An arginine set between an aspartate and a serine marks a short loop of the target, a hypervirulence associated protein TUDOR domain-containing protein from Actinomycetes. An antibody Fv is modelled against this loop and the neighbouring strands. All structures and outcomes here are computed, not measured.

Target: MTKKDDDIAKGDEVSWRSHGQEVPGKVTKKITDRTEAAGRTVDASKDDPQYEVESDRSGRSAVHKPGALHKKGDRS

Starting Fv: VH: EVQLVESGGGLVQPGGSLRLSCAASGFTLSSYLIHWVRKAPGKGLEWVARINPKKNVTRYADSVKGRFTISADTSKNTAYLQMNSLRAEDTAVYYCSRYASRDEPYLLYWGQGTLVTVSS VL: DIQMTQSPSSLSASVGDRVTITCRASQDISNYLAWYQEKPGKAPKLLIYSASNLQSGVPSRFSGSRSGTDFTLTISSLQPEDFATYYCQQNFELPGTFGQGTKVEIK

The two are predicted to dock like this:
């Protein structure tokens, strides 16, 4: 398998930075085209995918590039 | 007045199925996360599942993943827990619950609970 | 998953006693910790949220505190109606795990 932490998938447990805190959540959608998500226009493509995530705490959605997401298993 | 009322509990054999309902009143279901929490006899509380009814996003405890399905019907203001492949260890009182607010992740509102007994 | 280790499992105390129950989280959970009271045949009742905030309508003899990953529920002067089982729950991430519970019995 080619490496890396770029293999983010729907259903992955992840965390990300928001308002100075690390927020835990889950990947709910891979976005590969221009679409509306998390209250904004997301200009993604198959070569530059982005990911919708849902917070474990609030249930609010956000959209992030894969480099901003930390998979839960990567901490081991 | 925020109210949650569970129904649908009963006696079922191992391997059987049961569907629980959580009827909500005093608030719009789609505006809040709905949780299921259970208490088995002689054991403590266990979180089971959560749904975000607006986005239809679901989360499950590992102990029930693949067997239980949480869902919501916003037109009936009701959440559901479909329980398949039931086991003796699923015997518990099942509560539906809601946070005080979306941004305060603490279960303030609880139904009265509905008993599920899985026994031969 | 975050483990919540609650102690003691049970205790006996007299009316008027100060009662202390502790929970330890297996990792940092900030102040995302709640305390619940459970009585037989009734749904759990939220007592304390955000580790130390008293929920509306809960008697002031109940208090909560945090030191790092150690959390404490205190009942300053135990009353007959406080005979119940108490649980902590972390709300930092899913699954929102509970401690094992502490049964408080009145002598």

Numbering is sequential along each chain. Binder residues are marked heavy-chain or light-chain, and all others belong to the target.

## Trial 1

Light-chain S30Y leaves predicted affinity about the same. Neither serine nor tyrosine holds a steady target contact from this CDR-L1 position, although light-chain Phe92 now rests on Pro24. The starting design is kept.

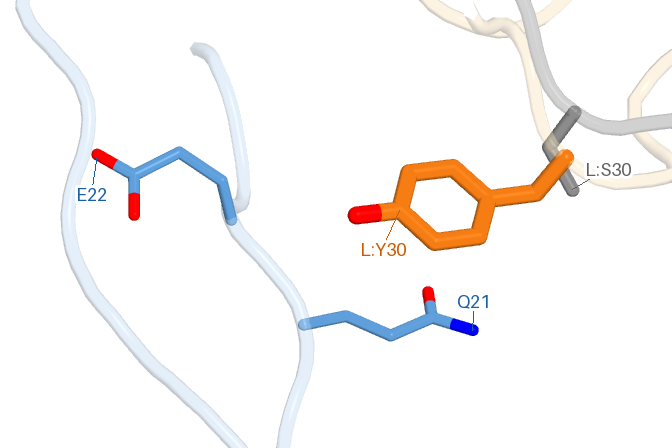
Light-chain S30Y near Gln21 and Glu22, with the old side chain gray, the new one orange and target residues blue. In every panel, a dashed line is a polar contact in that particular model; some don't hold up in repeat predictions, and the text doesn't count them.

## Trial 2

Heavy-chain L33I, T58N and Y99H together come out behind in the prediction. Heavy-chain Leu33 in CDR-H1 packs on Gly59, whereas isoleucine only grazes Ser58 and Gly59. The other two positions are marginal before and after. Looser packing may be responsible, but no substitution is isolated.

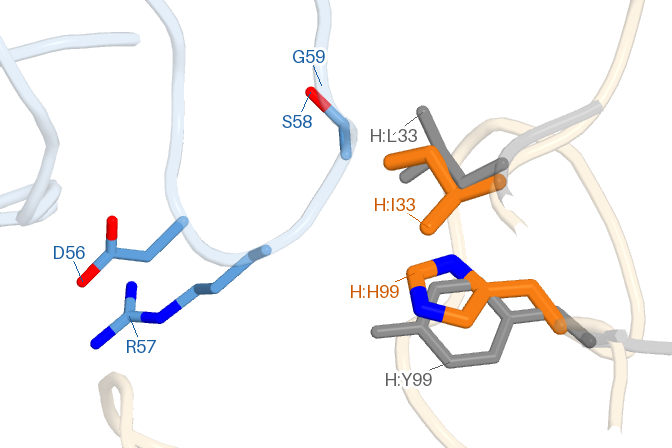
Heavy-chain L33I and Y99H beside Asp56, Arg57, Ser58 and Gly59.

## Trial 3

With heavy-chain L33N and Y99I and light-chain S30E, the modelled interaction gets much weaker. No reliable pose emerges, so new contacts cannot be read. Of the replaced residues, only heavy-chain Leu33 packs firmly on the target, making its exchange for polar asparagine a plausible but unproven cause.

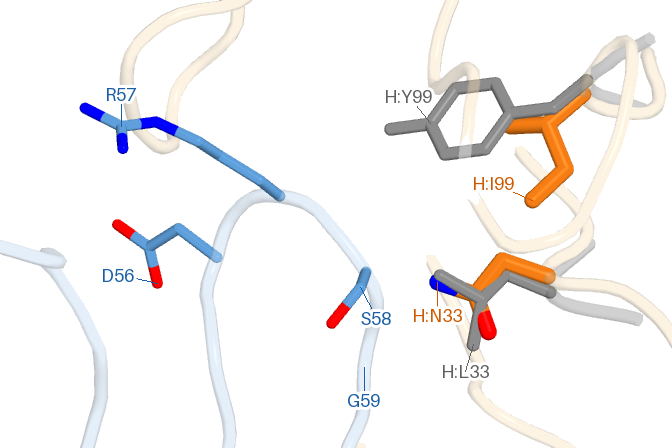
Heavy-chain L33N and Y99I, overlaid on the earlier pose, near Asp56 through Gly59.

## Trial 4

Heavy-chain V57T raises predicted affinity and is carried forward. In CDR-H2, valine packs on Thr28 and Glu54. Threonine, similar in shape, keeps the Glu54 packing and adds a hydrogen bond to it. That bond probably outweighs losing the Thr28 contact and the bond from heavy-chain Arg50 to the Ser55 backbone. Heavy-chain Leu33 also gains packing on Ser58.

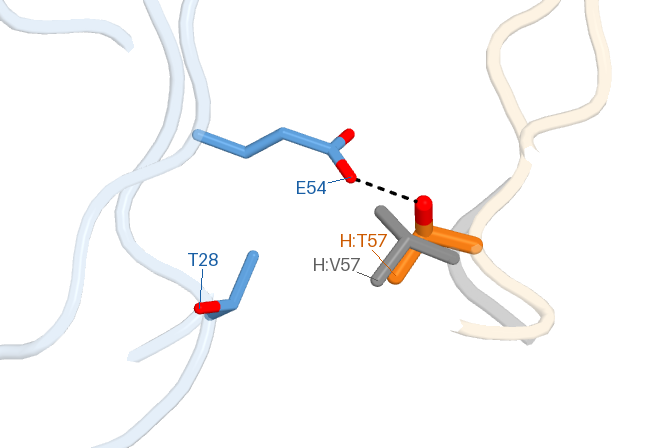
Heavy-chain V57T beside Thr28 and Glu54.

## Trial 5

Light-chain F92L is level with the best design so far by the score and is not kept. Leucine retains this CDR-L3 position's backbone hydrogen bond to Arg57 but not the ring's packing, and light-chain Tyr32 loses a bond to Gln21. Both lost contacts appear dispensable here.

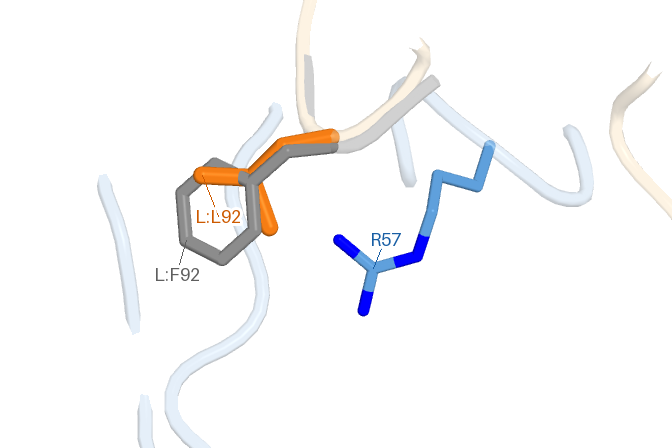
Light-chain F92L beside Arg57.

## Trial 6

Predicted affinity is far lower with light-chain L94K. The CDR-L3 leucine packs on Asp56 and bonds to it through the backbone, while the lysine variant cannot be placed with confidence. An opposite charge is no automatic gain, perhaps because this spot needs leucine's nonpolar shape.

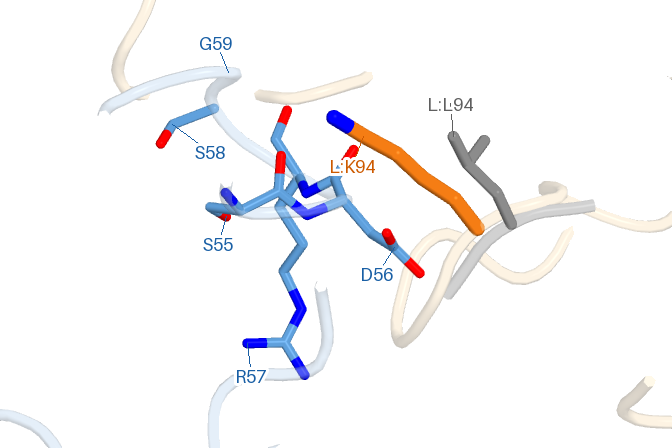
Light-chain L94K, overlaid on the earlier pose, near Ser55 through Gly59.

## Trial 7

Heavy-chain K55R and R59F with light-chain F92D fall far behind in the prediction, leaving no dependable pose. Heavy-chain Lys55 has only glancing contacts, but heavy-chain Arg59 forms a salt bridge with Asp56 that phenylalanine cannot make. Light-chain Phe92 packs on Arg57, and aspartate would remove that nonpolar surface. Their separate costs are unknown.

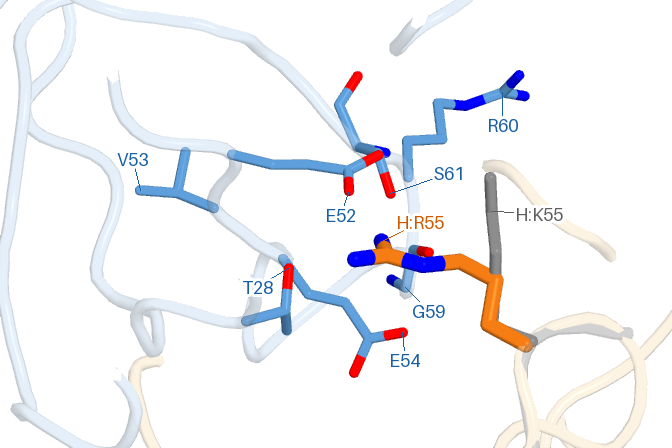
Heavy-chain K55R, overlaid on the earlier pose, near Glu52, Glu54 and Ser61.

## Trial 8

The modelled interaction gets stronger with heavy-chain Y99F and light-chain S30Y, and both are kept. Unlike serine, light-chain Tyr30 now packs on Gln21 and hydrogen-bonds to the Glu22 backbone, while light-chain Phe92 gains packing on Glu22. Heavy-chain position 99 only brushes Arg57 with either ring. The new tyrosine contacts suggest an explanation, but S30Y alone was neutral in the starting design, so the credit stays with the pair.

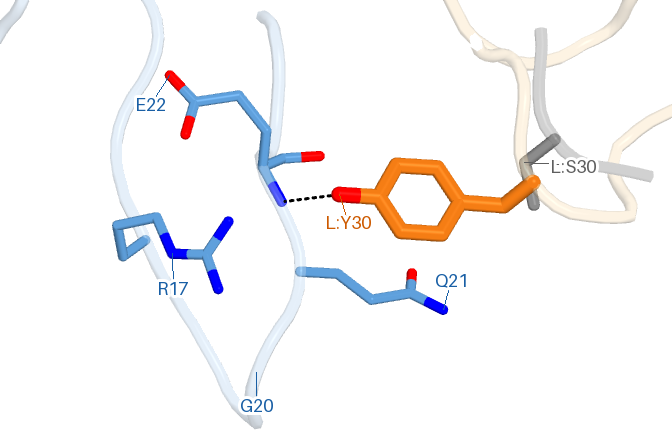
Light-chain S30Y near Arg17, Gly20, Gln21 and Glu22.

## Trial 9

Heavy-chain P105R is far inferior by the score. The CDR-H3 proline packs on Arg57, and with arginine in its place no convincing pose is found. Losing proline's backbone constraint while bringing two positive charges together could explain this.

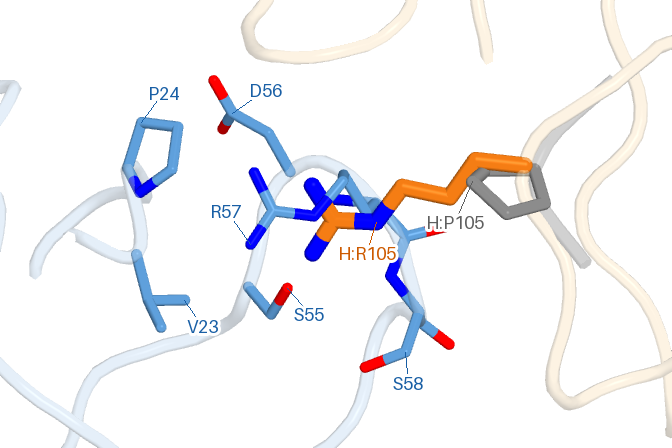
Heavy-chain P105R, overlaid on the earlier pose, near Pro24, Asp56, Arg57 and Ser58.

## Trial 10

Heavy-chain P105E lowers predicted affinity. Glutamate packs on Arg57, as proline does, and on Ser58, but forms no salt bridge. Heavy-chain Arg102 loses its bond to the Ser58 backbone. Since both charges fare worse here, proline probably helps shape the loop.

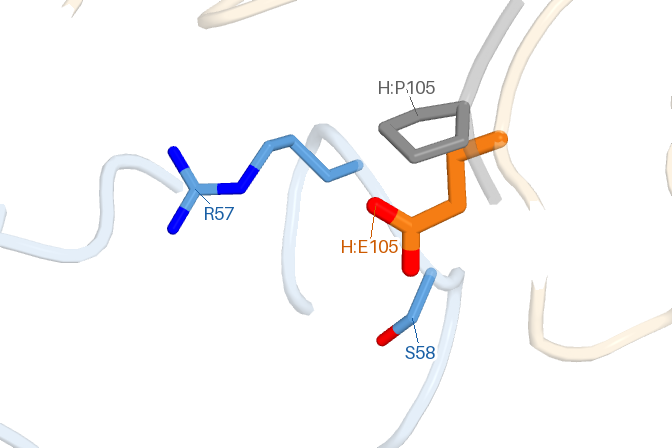
Heavy-chain P105E beside Arg57 and Ser58.

## Trial 11

Heavy-chain N52S comes out behind in the prediction. The CDR-H2 asparagine hydrogen-bonds to both Glu54 and the Gly59 backbone. Serine makes no lasting contact, presumably because it is too short to span these partners.

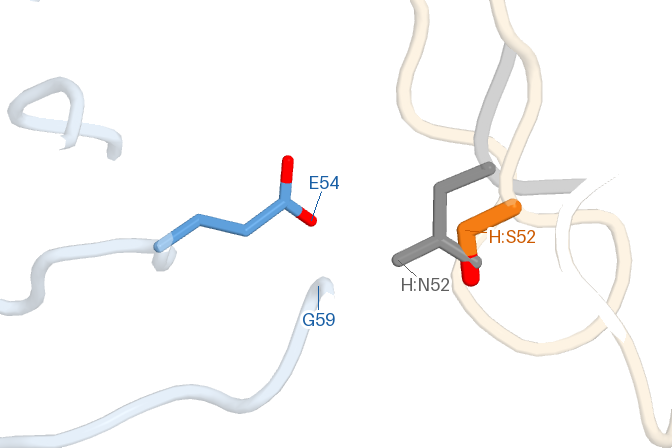
Heavy-chain N52S near Glu54 and Gly59.

## Trial 12

Combining heavy-chain T57R and P105I with light-chain E93K makes the modelled interaction much weaker. Heavy-chain Arg57 replaces threonine's hydrogen bond with salt bridges to Glu52 and Glu54, also reaching Thr28 and Ser61. Heavy-chain Ile105 still packs on the target's Arg57.

However, light-chain Lys93 lacks glutamate's salt bridge to Lys72, heavy-chain Asn52 loses its Glu54 bond, and heavy-chain Leu33 leaves Ser58 and Gly59. The new ion pairs seem unable to offset the combined disruption.

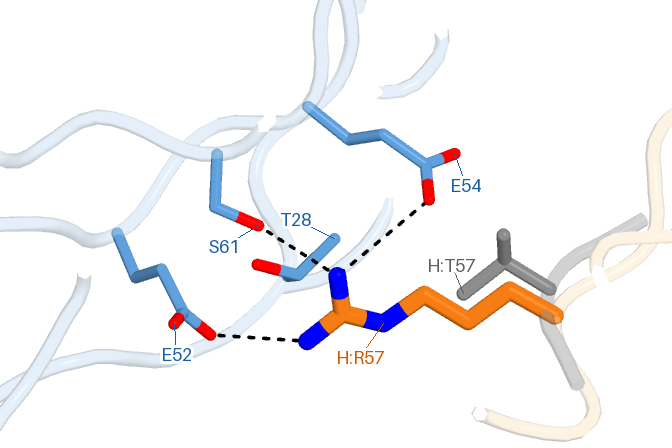
Heavy-chain T57R among Thr28, Glu52, Glu54 and Ser61.

## Trial 13

For light-chain Y30F and E93L, predicted affinity is far lower. Without the hydroxyl, light-chain Phe30 keeps neither the Glu22 bond nor the Gln21 packing. Light-chain Leu93 stays on Pro24, but Lys72 loses its salt bridges to this position and to light-chain Asp1. Heavy-chain Arg50 trades its backbone bond to Asp56 for a salt bridge. Both substitutions remove polar contacts, and either could be costly.

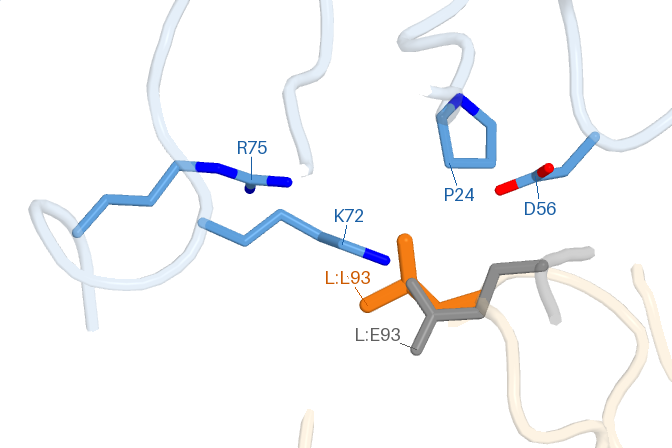
Light-chain E93L near Pro24, Asp56, Lys72 and Arg75.

## Trial 14

Heavy-chain K55L and F99I with light-chain N91D are superior by the score, and all are carried forward. Light-chain Asn91 hardly reaches Arg57, whereas aspartate forms a salt bridge and a backbone hydrogen bond with it, as light-chain Phe92 loses its own bond there.

Heavy-chain Leu55 exchanges lysine's Ser61 bond for packing on Glu54, heavy-chain Ile99 has no steady contact, and heavy-chain Arg102 gains a bond to the Gly59 backbone. Pairing the charge of Arg57 is a likely contributor, though it is not tested alone.

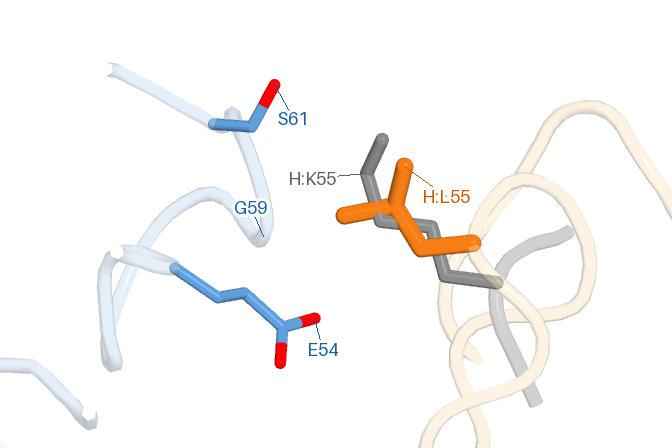
Heavy-chain K55L near Glu54, Gly59 and Ser61.

## Trial 15

Heavy-chain L55V makes little difference to the prediction and is not kept. The shorter valine only skims Glu54, and heavy-chain Arg102 loses its Gly59 bond. Neither contact seems essential.

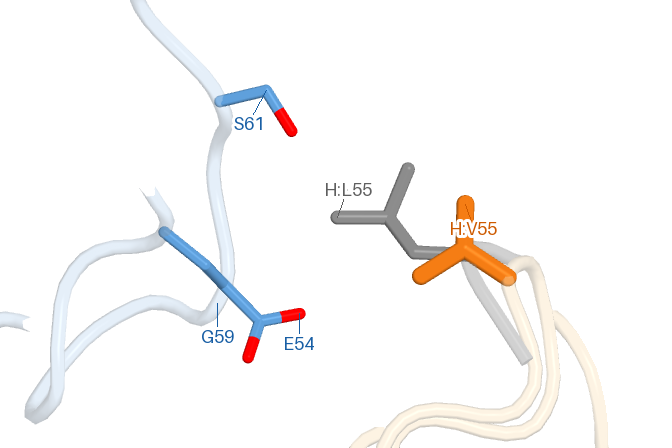
Heavy-chain L55V near Glu54, Gly59 and Ser61.

## Trial 16

Heavy-chain L33V with light-chain L94D comes out far behind in the prediction. Valine largely gives up leucine's packing on Ser58 and Gly59. Light-chain Asp94 keeps the backbone bond and packing with Asp56 but puts two negative charges together. Heavy-chain Arg50 and Arg102 also lose bonds to the target backbone, despite some new contacts nearby. Poorer packing and repulsion may both contribute.

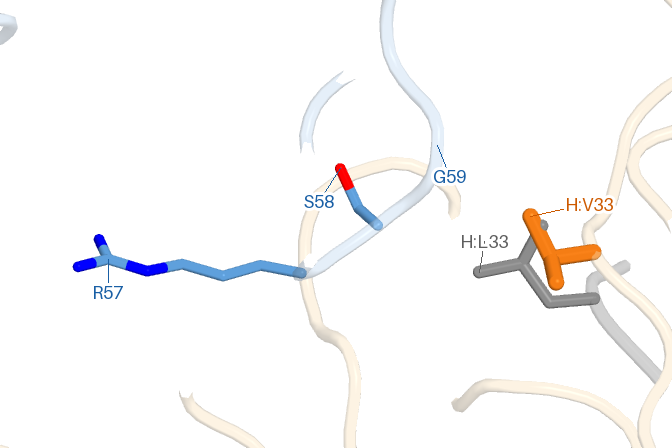
Heavy-chain L33V beside Arg57, Ser58 and Gly59.

## Trial 17

Heavy-chain N52L weakens the modelled interaction. Leucine is close to asparagine in size but makes neither of its hydrogen bonds and scarcely meets Gly59. Heavy-chain Leu55 also loses its Glu54 packing. Taken with the serine result, this suggests a need for both reach and polarity.

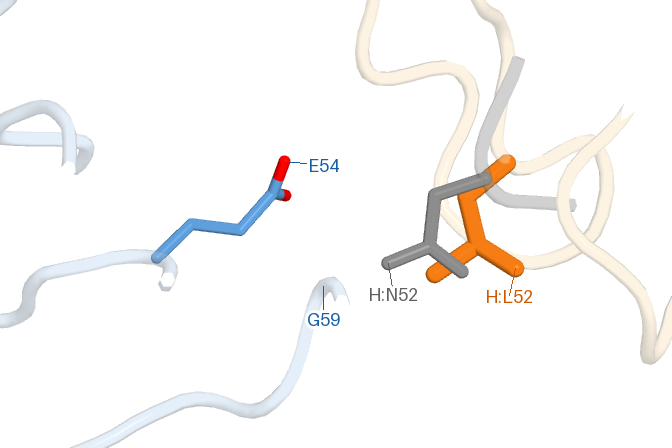
Heavy-chain N52L near Glu54 and Gly59.

## The resulting design

The best design overall comes from trial 14. It carries heavy-chain K55L, V57T and Y99I and light-chain S30Y and N91D. Its predicted affinity is far higher than at the start, and its interface is modelled with confidence.

Final Fv: VH: EVQLVESGGGLVQPGGSLRLSCAASGFTLSSYLIHWVRKAPGKGLEWVARINPKLNTTRYADSVKGRFTISADTSKNTAYLQMNSLRAEDTAVYYCSRIASRDEPYLLYWGQGTLVTVSS VL: DIQMTQSPSSLSASVGDRVTITCRASQDIYNYLAWYQEKPGKAPKLLIYSASNLQSGVPSRFSGSRSGTDFTLTISSLQPEDFATYYCQQDFELPGTFGQGTKVEIK

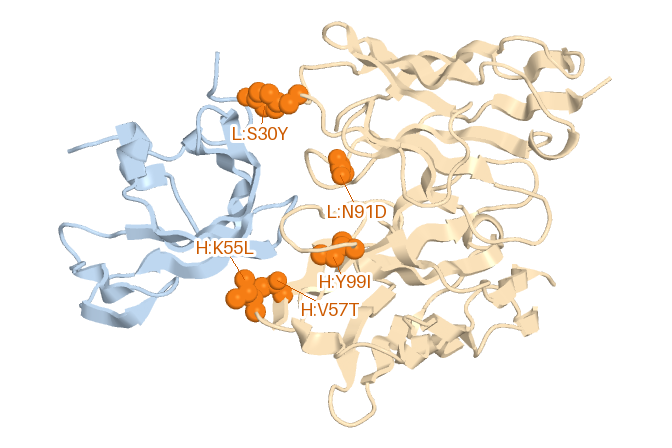
The final complex, with the target pale blue, the binder pale orange and side chains that differ from the start as orange spheres.

The predictions favor polar partners around Glu54: hydrogen bonds from heavy-chain Asn52 and Thr57, alongside a salt bridge from heavy-chain Arg50. In the target loop, they favor heavy-chain Arg59 and light-chain Leu94 at Asp56, light-chain Asp91 and heavy-chain Pro105 at Arg57, and heavy-chain Leu33 over Ser58 and Gly59. Heavy-chain Asp103 pairs with Arg60, and light-chain Tyr30 reaches Gln21 and Glu22. Support for several of these comes only from combined substitutions or retained contacts.

Heavy-chain position 55 tolerates valine, and light-chain position 92 tolerates leucine. The predictions disfavor charge at heavy-chain 105 or light-chain 94, a shorter or nonpolar side chain at heavy-chain 52 and, less certainly, replacing heavy-chain Leu33 or light-chain Glu93. Added charge appears useful only where it leaves the surrounding packing and hydrogen bonds largely intact.